# Residue replacements in a minibinder against a cupin domain protein

The target was a cupin domain-containing protein from Actinomycetes.

Target sequence: MVEKKAVVGSASALAEFRADSFCPKVLSATDLTKVMLVGMEDGQEIPLHTPGVELALAILEGAGEVWVGDGPHAVAAGDVVVIPAGTTRGVRARGGRLVFMNVVSPPPTAADHEVERRPWPVAGESSVS

Starting binder sequence: MEKPKNDKDFIRFLFKVIEEFEKSGKNDGKELMDLLYSYYKEYKKLNGLPPDKEEAIEYFTILI

Predicted complex (target, then binder):
């Protein structure tokens, strides 16, 4: 078993990005929490999902939206979001890169992700599917 | 990979992959995403279906 180590660093140095999807970097995974630093390029989306675990998230760089329950909330660097277990959530980057710290507790299992995912709603009638 | 019976079974498999990745001491996010995507593609191939990028990303919400 690998020893748990403390992590100290800057979000800008640690964040990773992919052209094709959001990119989570696991900073810590213990029996109590899972902590990730998530990098997103402009326009990328984390689809709406309804995990059975609690979430705390802090926006560290950029801006976008965080979906909570029944709708989106605009967020920017310095904003914090706390979302109870069983509440639908998602994240999207708008206007540039988005970097956030994402903490879930307890760490999820497959049972915590049984509610179906769905894409963010799109504006306009021609894009509704 | 043994052929998953359904999406729920595939998600269970992905959680095992994630756990093994984390236990190995790895933390490279790009490496993890590449690994999960490769298993997603195999899952689709075993079912005779083409991969779909948006669908793959929906499975990856289990990381968040």

All structures and binding effects described here were predicted by computation, and none was measured experimentally.

## 1. N27T+K53Q

In the starting binder, loop residue Asn27 only grazed target Glu16, Lys25 and Val26, while Lys53 in helix 3 formed a salt bridge with target Asp20. N27T+K53Q left the design a far stronger predicted binder, and this candidate became the reference, the design on which further replacements were made.

Thr27 packed against target Val26, and their backbones formed a hydrogen bond. Gln53 and binder Tyr37 both bonded to the backbone of target Asp20. Threonine favors extended conformations, which may have helped the backbone pairing, although neither replacement was tested alone.

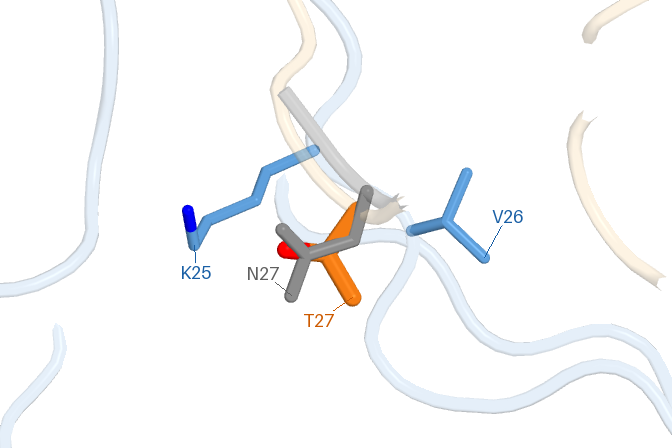
N27T beside target Lys25 and Val26, with the old side chain gray, the new one orange and target residues blue. The close-ups each come from a single predicted structure, whose polar contacts are dashed; the text goes by what most predictions agree on, which may be fewer bonds.

## 2. R12E+F15R+K30W

In helix 1, Arg12 brushed target Ala110, and Phe15 covered target Pro108, Thr109, Ala110 and His113. The backbone of Lys30 in helix 2 bonded to target Glu16 and Arg18. When the binder took on R12E+F15R+K30W, its predicted engagement was impaired, and the reference stood.

Glu12 packed against target Ala110 and Trp30 against target residues 16–18, but Arg15 retained only Thr109. Binder Ile64 also lost target His49 and Arg89, so the cost may have arisen away from the replacements.

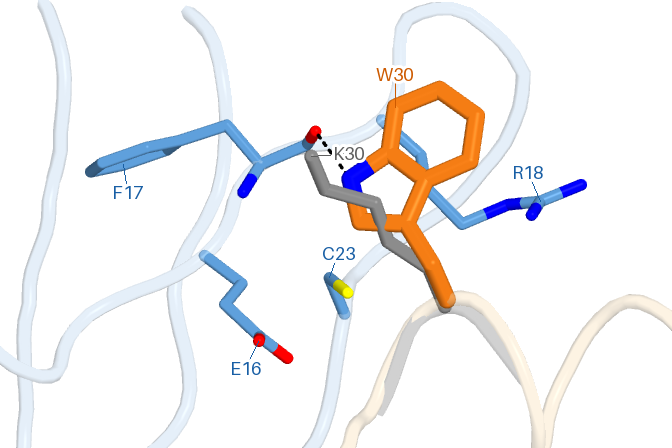
K30W beside target Glu16, Phe17, Arg18 and Cys23.

## 3. T61A

Thr61 in helix 3 rested against target Pro47, His49 and Arg117. As for T61A, the modelled binder ended up binding about as well as before, and the reference was kept.

Ala61 still touched His49 and Arg117, and its backbone bonded to His49, suggesting that a small side chain sufficed here.

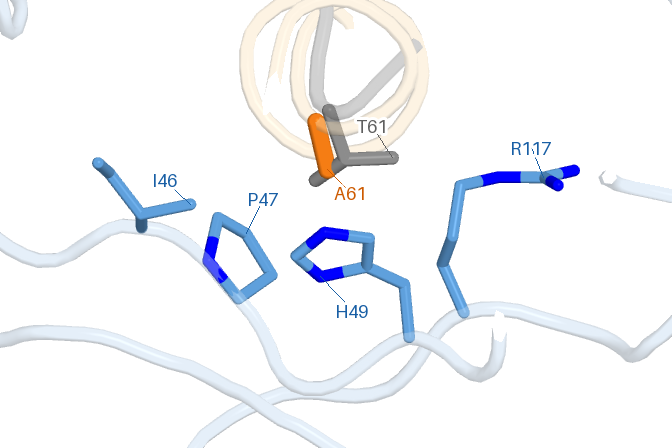
T61A with target Ile46, Pro47, His49 and Arg117.

## 4. I57M+L63D

In helix 3, Ile57 contacted target Ser21, Phe22 and Pro47, and Leu63 contacted target Phe22 and Met36. The verdict on I57M+L63D was greatly reduced predicted binding, and the candidate was dropped.

Met57 kept the same partners, and Asp63 gained a salt bridge with target Lys34, but binder Thr27 lost target Val26. That loss, or the cost of placing a charge against nonpolar Met36, may have outweighed the new bridge.

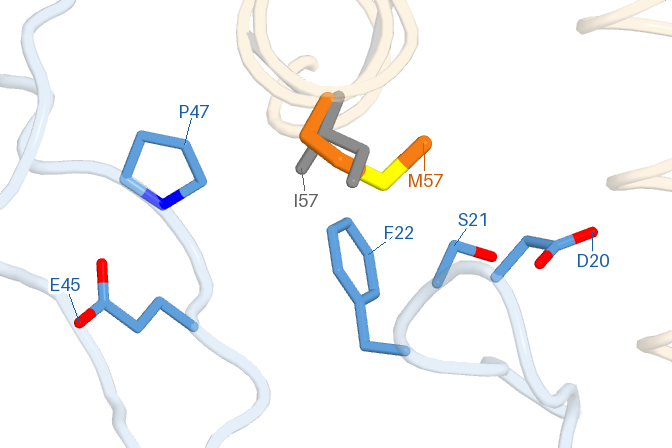
I57M among target Asp20, Ser21, Phe22, Glu45 and Pro47.

## 5. F21L+Y37Q

Phe21 in helix 1 grazed target Val26. Tyr37 in helix 2 lay against target Arg18, Asp20 and Ser21 and bonded to the Asp20 backbone. Swapping in F21L+Y37Q gave a far weaker predicted binder, which was discarded.

Leu21 made no lasting contact, Gln37 scarcely reached Arg18 and Asp20, and binder Thr27 lost its backbone bond to target Val26. The smaller side chains probably could not fill the space left by the rings.

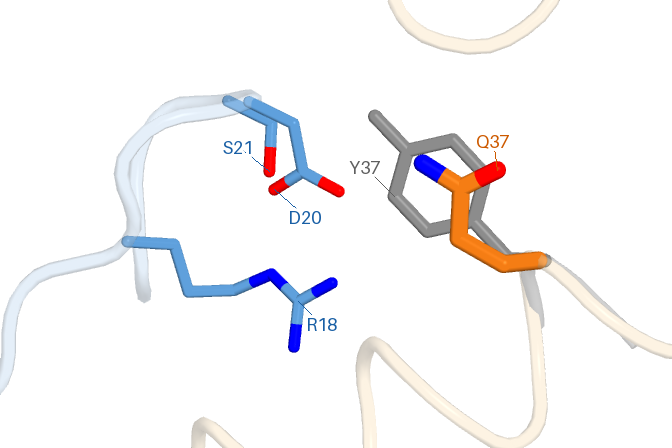
Y37Q near target Arg18, Asp20 and Ser21.

## 6. E58Y

Glu58 in helix 3 touched target Pro47, and its backbone bonded to target Arg117. E58Y left the design about equally good in predicted binding, so the reference remained.

Tyr58 added packing against target Arg117, Arg118 and Pro119, while binder Tyr37 lost target Arg18 and Asp20. The gain and loss may have cancelled.

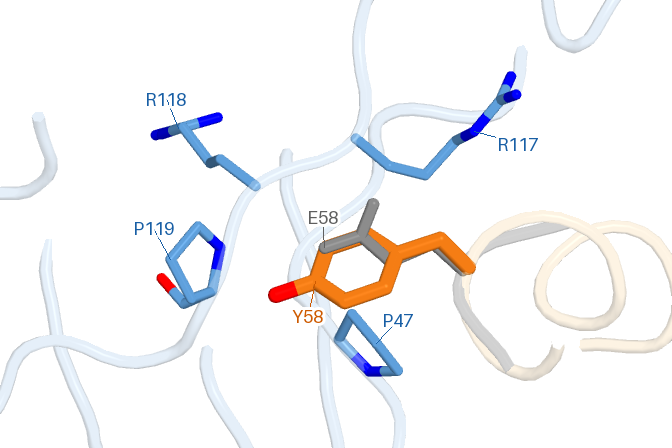
E58Y with target Pro47, Arg117, Arg118 and Pro119.

## 7. F15Y+D28E+L63I

Binder Phe15 covered the target patch around Ala110, loop residue Asp28 sat near the like charge of target Glu16, and binder Leu63 touched target Phe22 and Met36. Once the binder took on F15Y+D28E+L63I, its computed engagement weakened, and the replacements were not kept.

Tyr15 added hydrogen bonds to target Thr109 and His113, Glu28 made only glancing contacts, and Ile63 shifted to target Pro24 and Lys34. Binder Thr27 again lost target Val26, which the added bonds apparently did not offset.

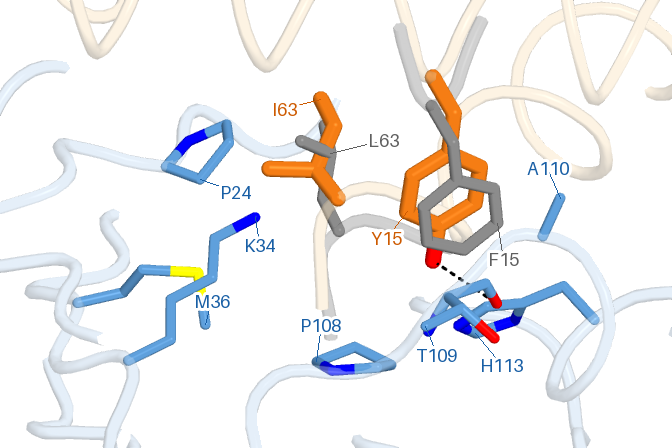
F15Y+L63I with target Pro24, Lys34, Met36, Pro108, Thr109, Ala110 and His113.

## 8. I11R+E22S

In helix 1, Ile11 touched target Ala110, while Glu22 lay against target Val26 and Ala29 and formed a salt bridge with target Lys34. As for I11R+E22S, the candidate ended up binding worse in the prediction and was set aside.

Arg11 sat near the positive charge of target Arg117, and Ser22 lost the bridge and most of the packing. Repulsion, lost attraction or both could have been responsible.

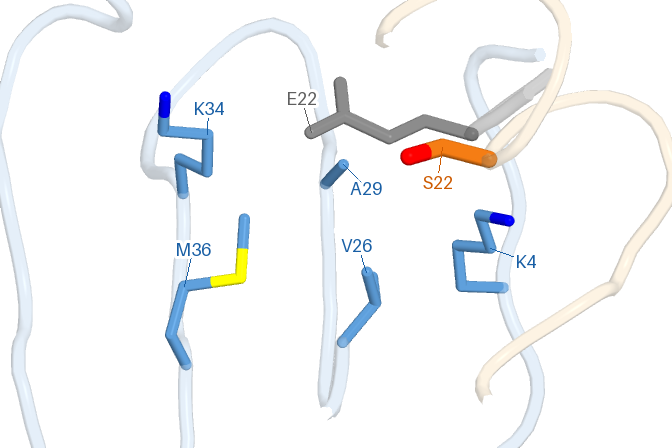
E22S near target Lys4, Val26, Ala29, Lys34 and Met36.

## 9. I57N+L63W

Binder Ile57 and Leu63 both packed against target Phe22. The computed verdict on I57N+L63W was sharply reduced binding, leaving the reference in place.

Asn57 kept target Phe22 and Pro47 but lost Ser21, and Trp63 lay against target Pro24 and Met36. Binder Thr27 parted from target Val26. Polar asparagine may have suited its nonpolar neighbors poorly, or the bulky tryptophan may have shifted the binder.

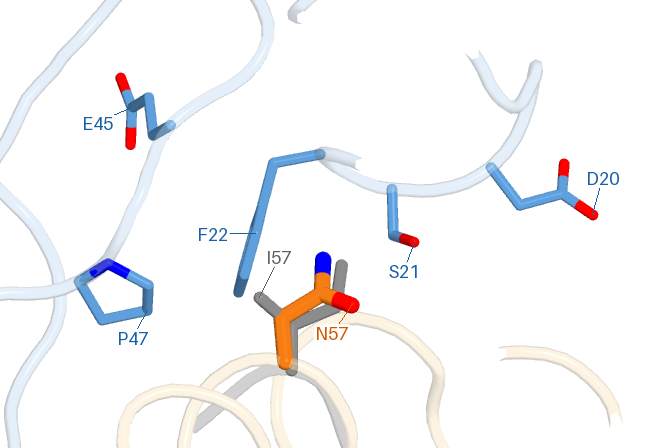
I57N among target Asp20, Ser21, Phe22, Glu45 and Pro47.

## 10. E22D+T27E+L63M

Binder Glu22 bridged to target Lys34, Thr27 paired with target Val26, and Leu63 touched target Phe22 and Met36. Swapping in E22D+T27E+L63M produced a much weaker modelled binder, which was not retained.

Asp22 kept the bridge but lost Val26, Glu27 lost the backbone pairing, and Met63 moved to target Pro24. Binder Tyr37 also lost target Arg18 and Asp20, so several losses probably contributed.

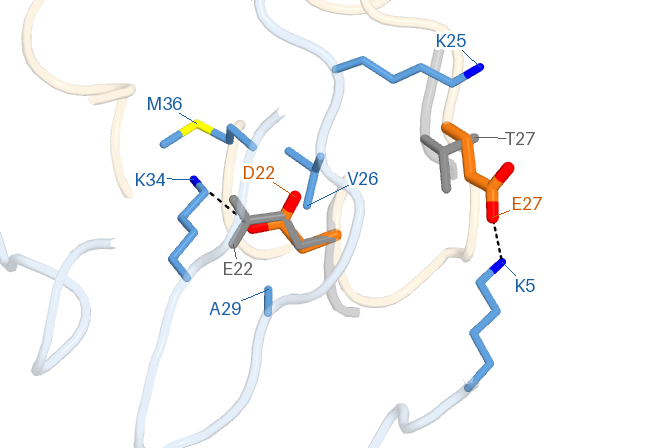
E22D+T27E with target Lys5, Lys25, Val26, Ala29, Lys34 and Met36.

## 11. S24D+E58D

Ser24 in helix 1 had no stable target contact, while binder Glu58 touched target Pro47 and Arg117. S24D+E58D left the design a weaker predicted binder, and the reference stood.

Asp24 grazed target Val2. Asp58 kept the backbone bond to Arg117 and packed against it instead of Pro47. These small changes did not clearly explain the result.

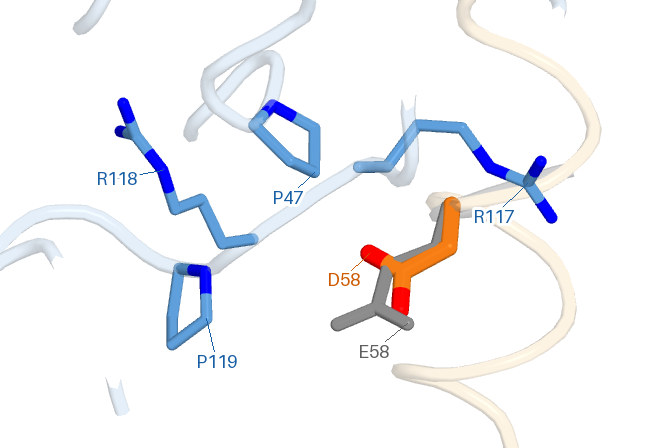
E58D with target Pro47, Arg117, Arg118 and Pro119.

## 12. K30N

Lys30 in helix 2 used its backbone to bond to target Glu16 and Arg18. When the binder took on K30N, its predicted engagement was enhanced, and this candidate became the reference.

Asn30 kept those bonds, added side-chain hydrogen bonds to target Glu16, Arg18 and the Phe17 backbone, and packed against target Cys23. Its short amide, both a donor and an acceptor, probably suited a loop carrying both charges.

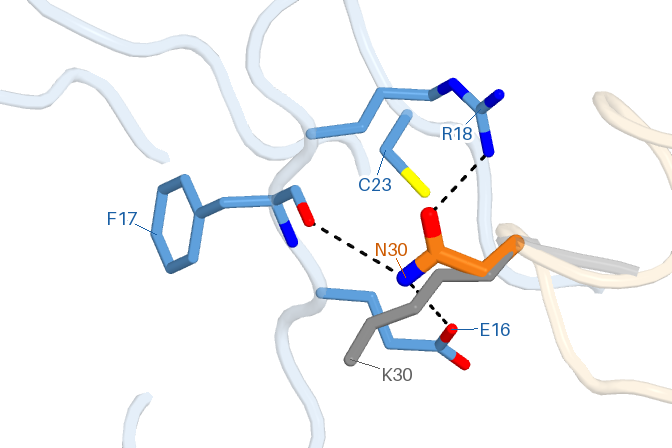
K30N beside target Glu16, Phe17, Arg18 and Cys23.

## 13. I64F

The binder's terminal Ile64 sat among target Phe22, Ile46, His49 and Asn102, its backbone bonded to target Arg89. As for I64F, the modelled binder ended up binding worse, and the reference was unchanged.

Phe64 lay instead against target Pro24, Val26 and Met36, and binder Thr27 lost its backbone bond to Val26. In this sequence, the ring apparently did not fit the site that isoleucine had occupied.

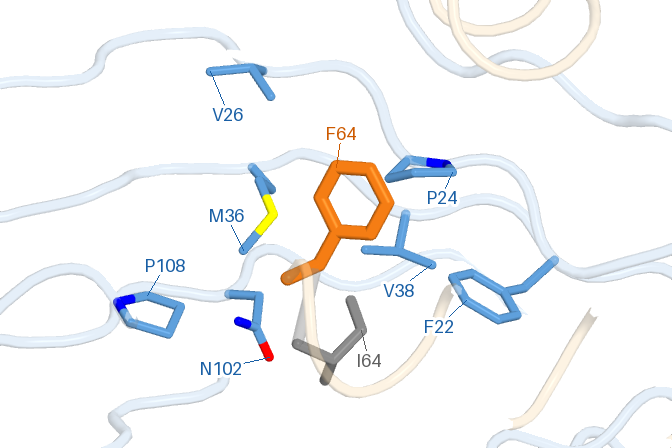
I64F with target Phe22, Pro24, Val26, Met36, Val38, Asn102 and Pro108.

## 14. E58L+T61A+I64F

Binder Glu58 and Thr61 both touched target Pro47 and Arg117, and Thr61 shared target His49 with binder Ile64. The verdict on E58L+T61A+I64F was improved predicted binding, and all three replacements entered the reference.

Leu58 extended its packing to target Arg118 and Pro119, and Ala61 kept threonine's packing partners. Phe64 now occupied the isoleucine site and also reached target Met36 and Val38. Alanine, neutral alone in an earlier reference, may have made room for the ring, although the contribution of Leu58 was not separated.

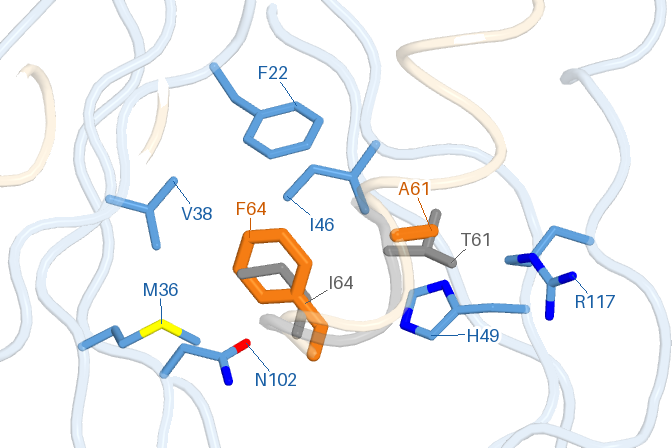
T61A+I64F among target Phe22, Met36, Val38, Ile46, His49, Asn102 and Arg117.

## 15. F15A

Phe15 in helix 1 covered target Pro108, Thr109, Ala110 and His113. Swapping in F15A gave a binder predicted to be about equally good, and the reference was kept.

Ala15 touched only Ala110. The ring therefore seemed to contribute little, suggesting that its removal alone did not explain candidate 2.

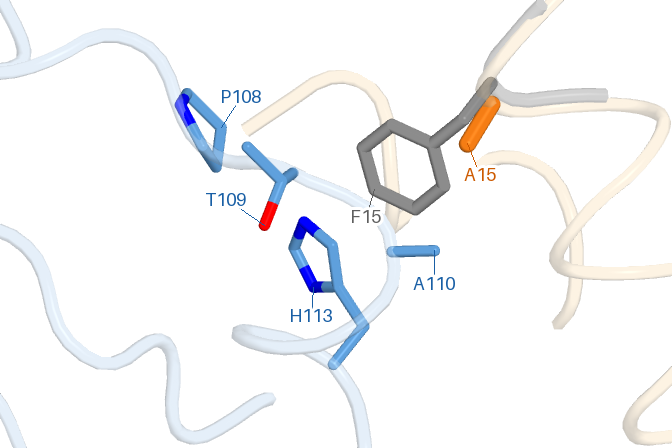
F15A beside target Pro108, Thr109, Ala110 and His113.

## 16. K23H

Lys23 in helix 1 only brushed target Val2. K23H left predicted binding about the same and was not adopted.

His23 made no persistent target contact, so this position probably lay outside the working interface.

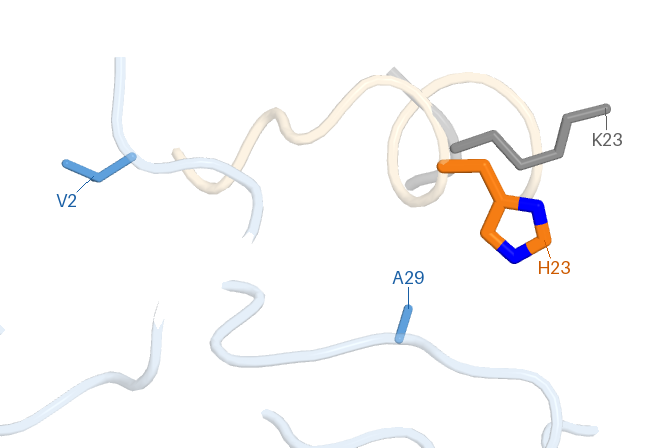
K23H near target Val2 and Ala29.

## What the target wanted from a binder

Candidate 14 was the best design overall, carrying N27T+K30N+K53Q+E58L+T61A+I64F. It was predicted to bind far better than the starting binder, with a confidently modelled interface.

Final sequence: MEKPKNDKDFIRFLFKVIEEFEKSGKTDGNELMDLLYSYYKEYKKLNGLPPDQEEAILYFAILF

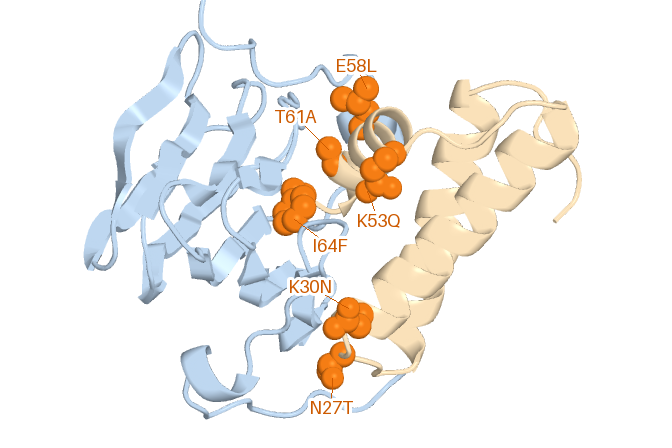
The final complex, with the target pale blue, the binder pale orange and side chains differing from the start as orange spheres.

The predictions favored binder Thr27 paired with the backbone of target Val26; every candidate that lost this bond fared worse. Along target residues 16–21, they favored hydrogen-bonding side chains on the binder: Asn30 and, on evidence from combined replacements, Tyr37 and Gln53. The best design also kept an acidic Glu22 opposite target Lys34.

In helix 3 and the terminus, the predictions favored nonpolar side chains around target Phe22 and Pro47: Ile57, Leu58, a small Ala61 and Phe64, whose ring helped only alongside E58L+T61A. Binder positions 15 and 23 tolerated alanine and histidine, respectively. The changes to avoid, all tested only in combinations, included replacing binder Ile57, Leu63 or Tyr37, shortening Glu22, and placing a positive charge near target Arg117.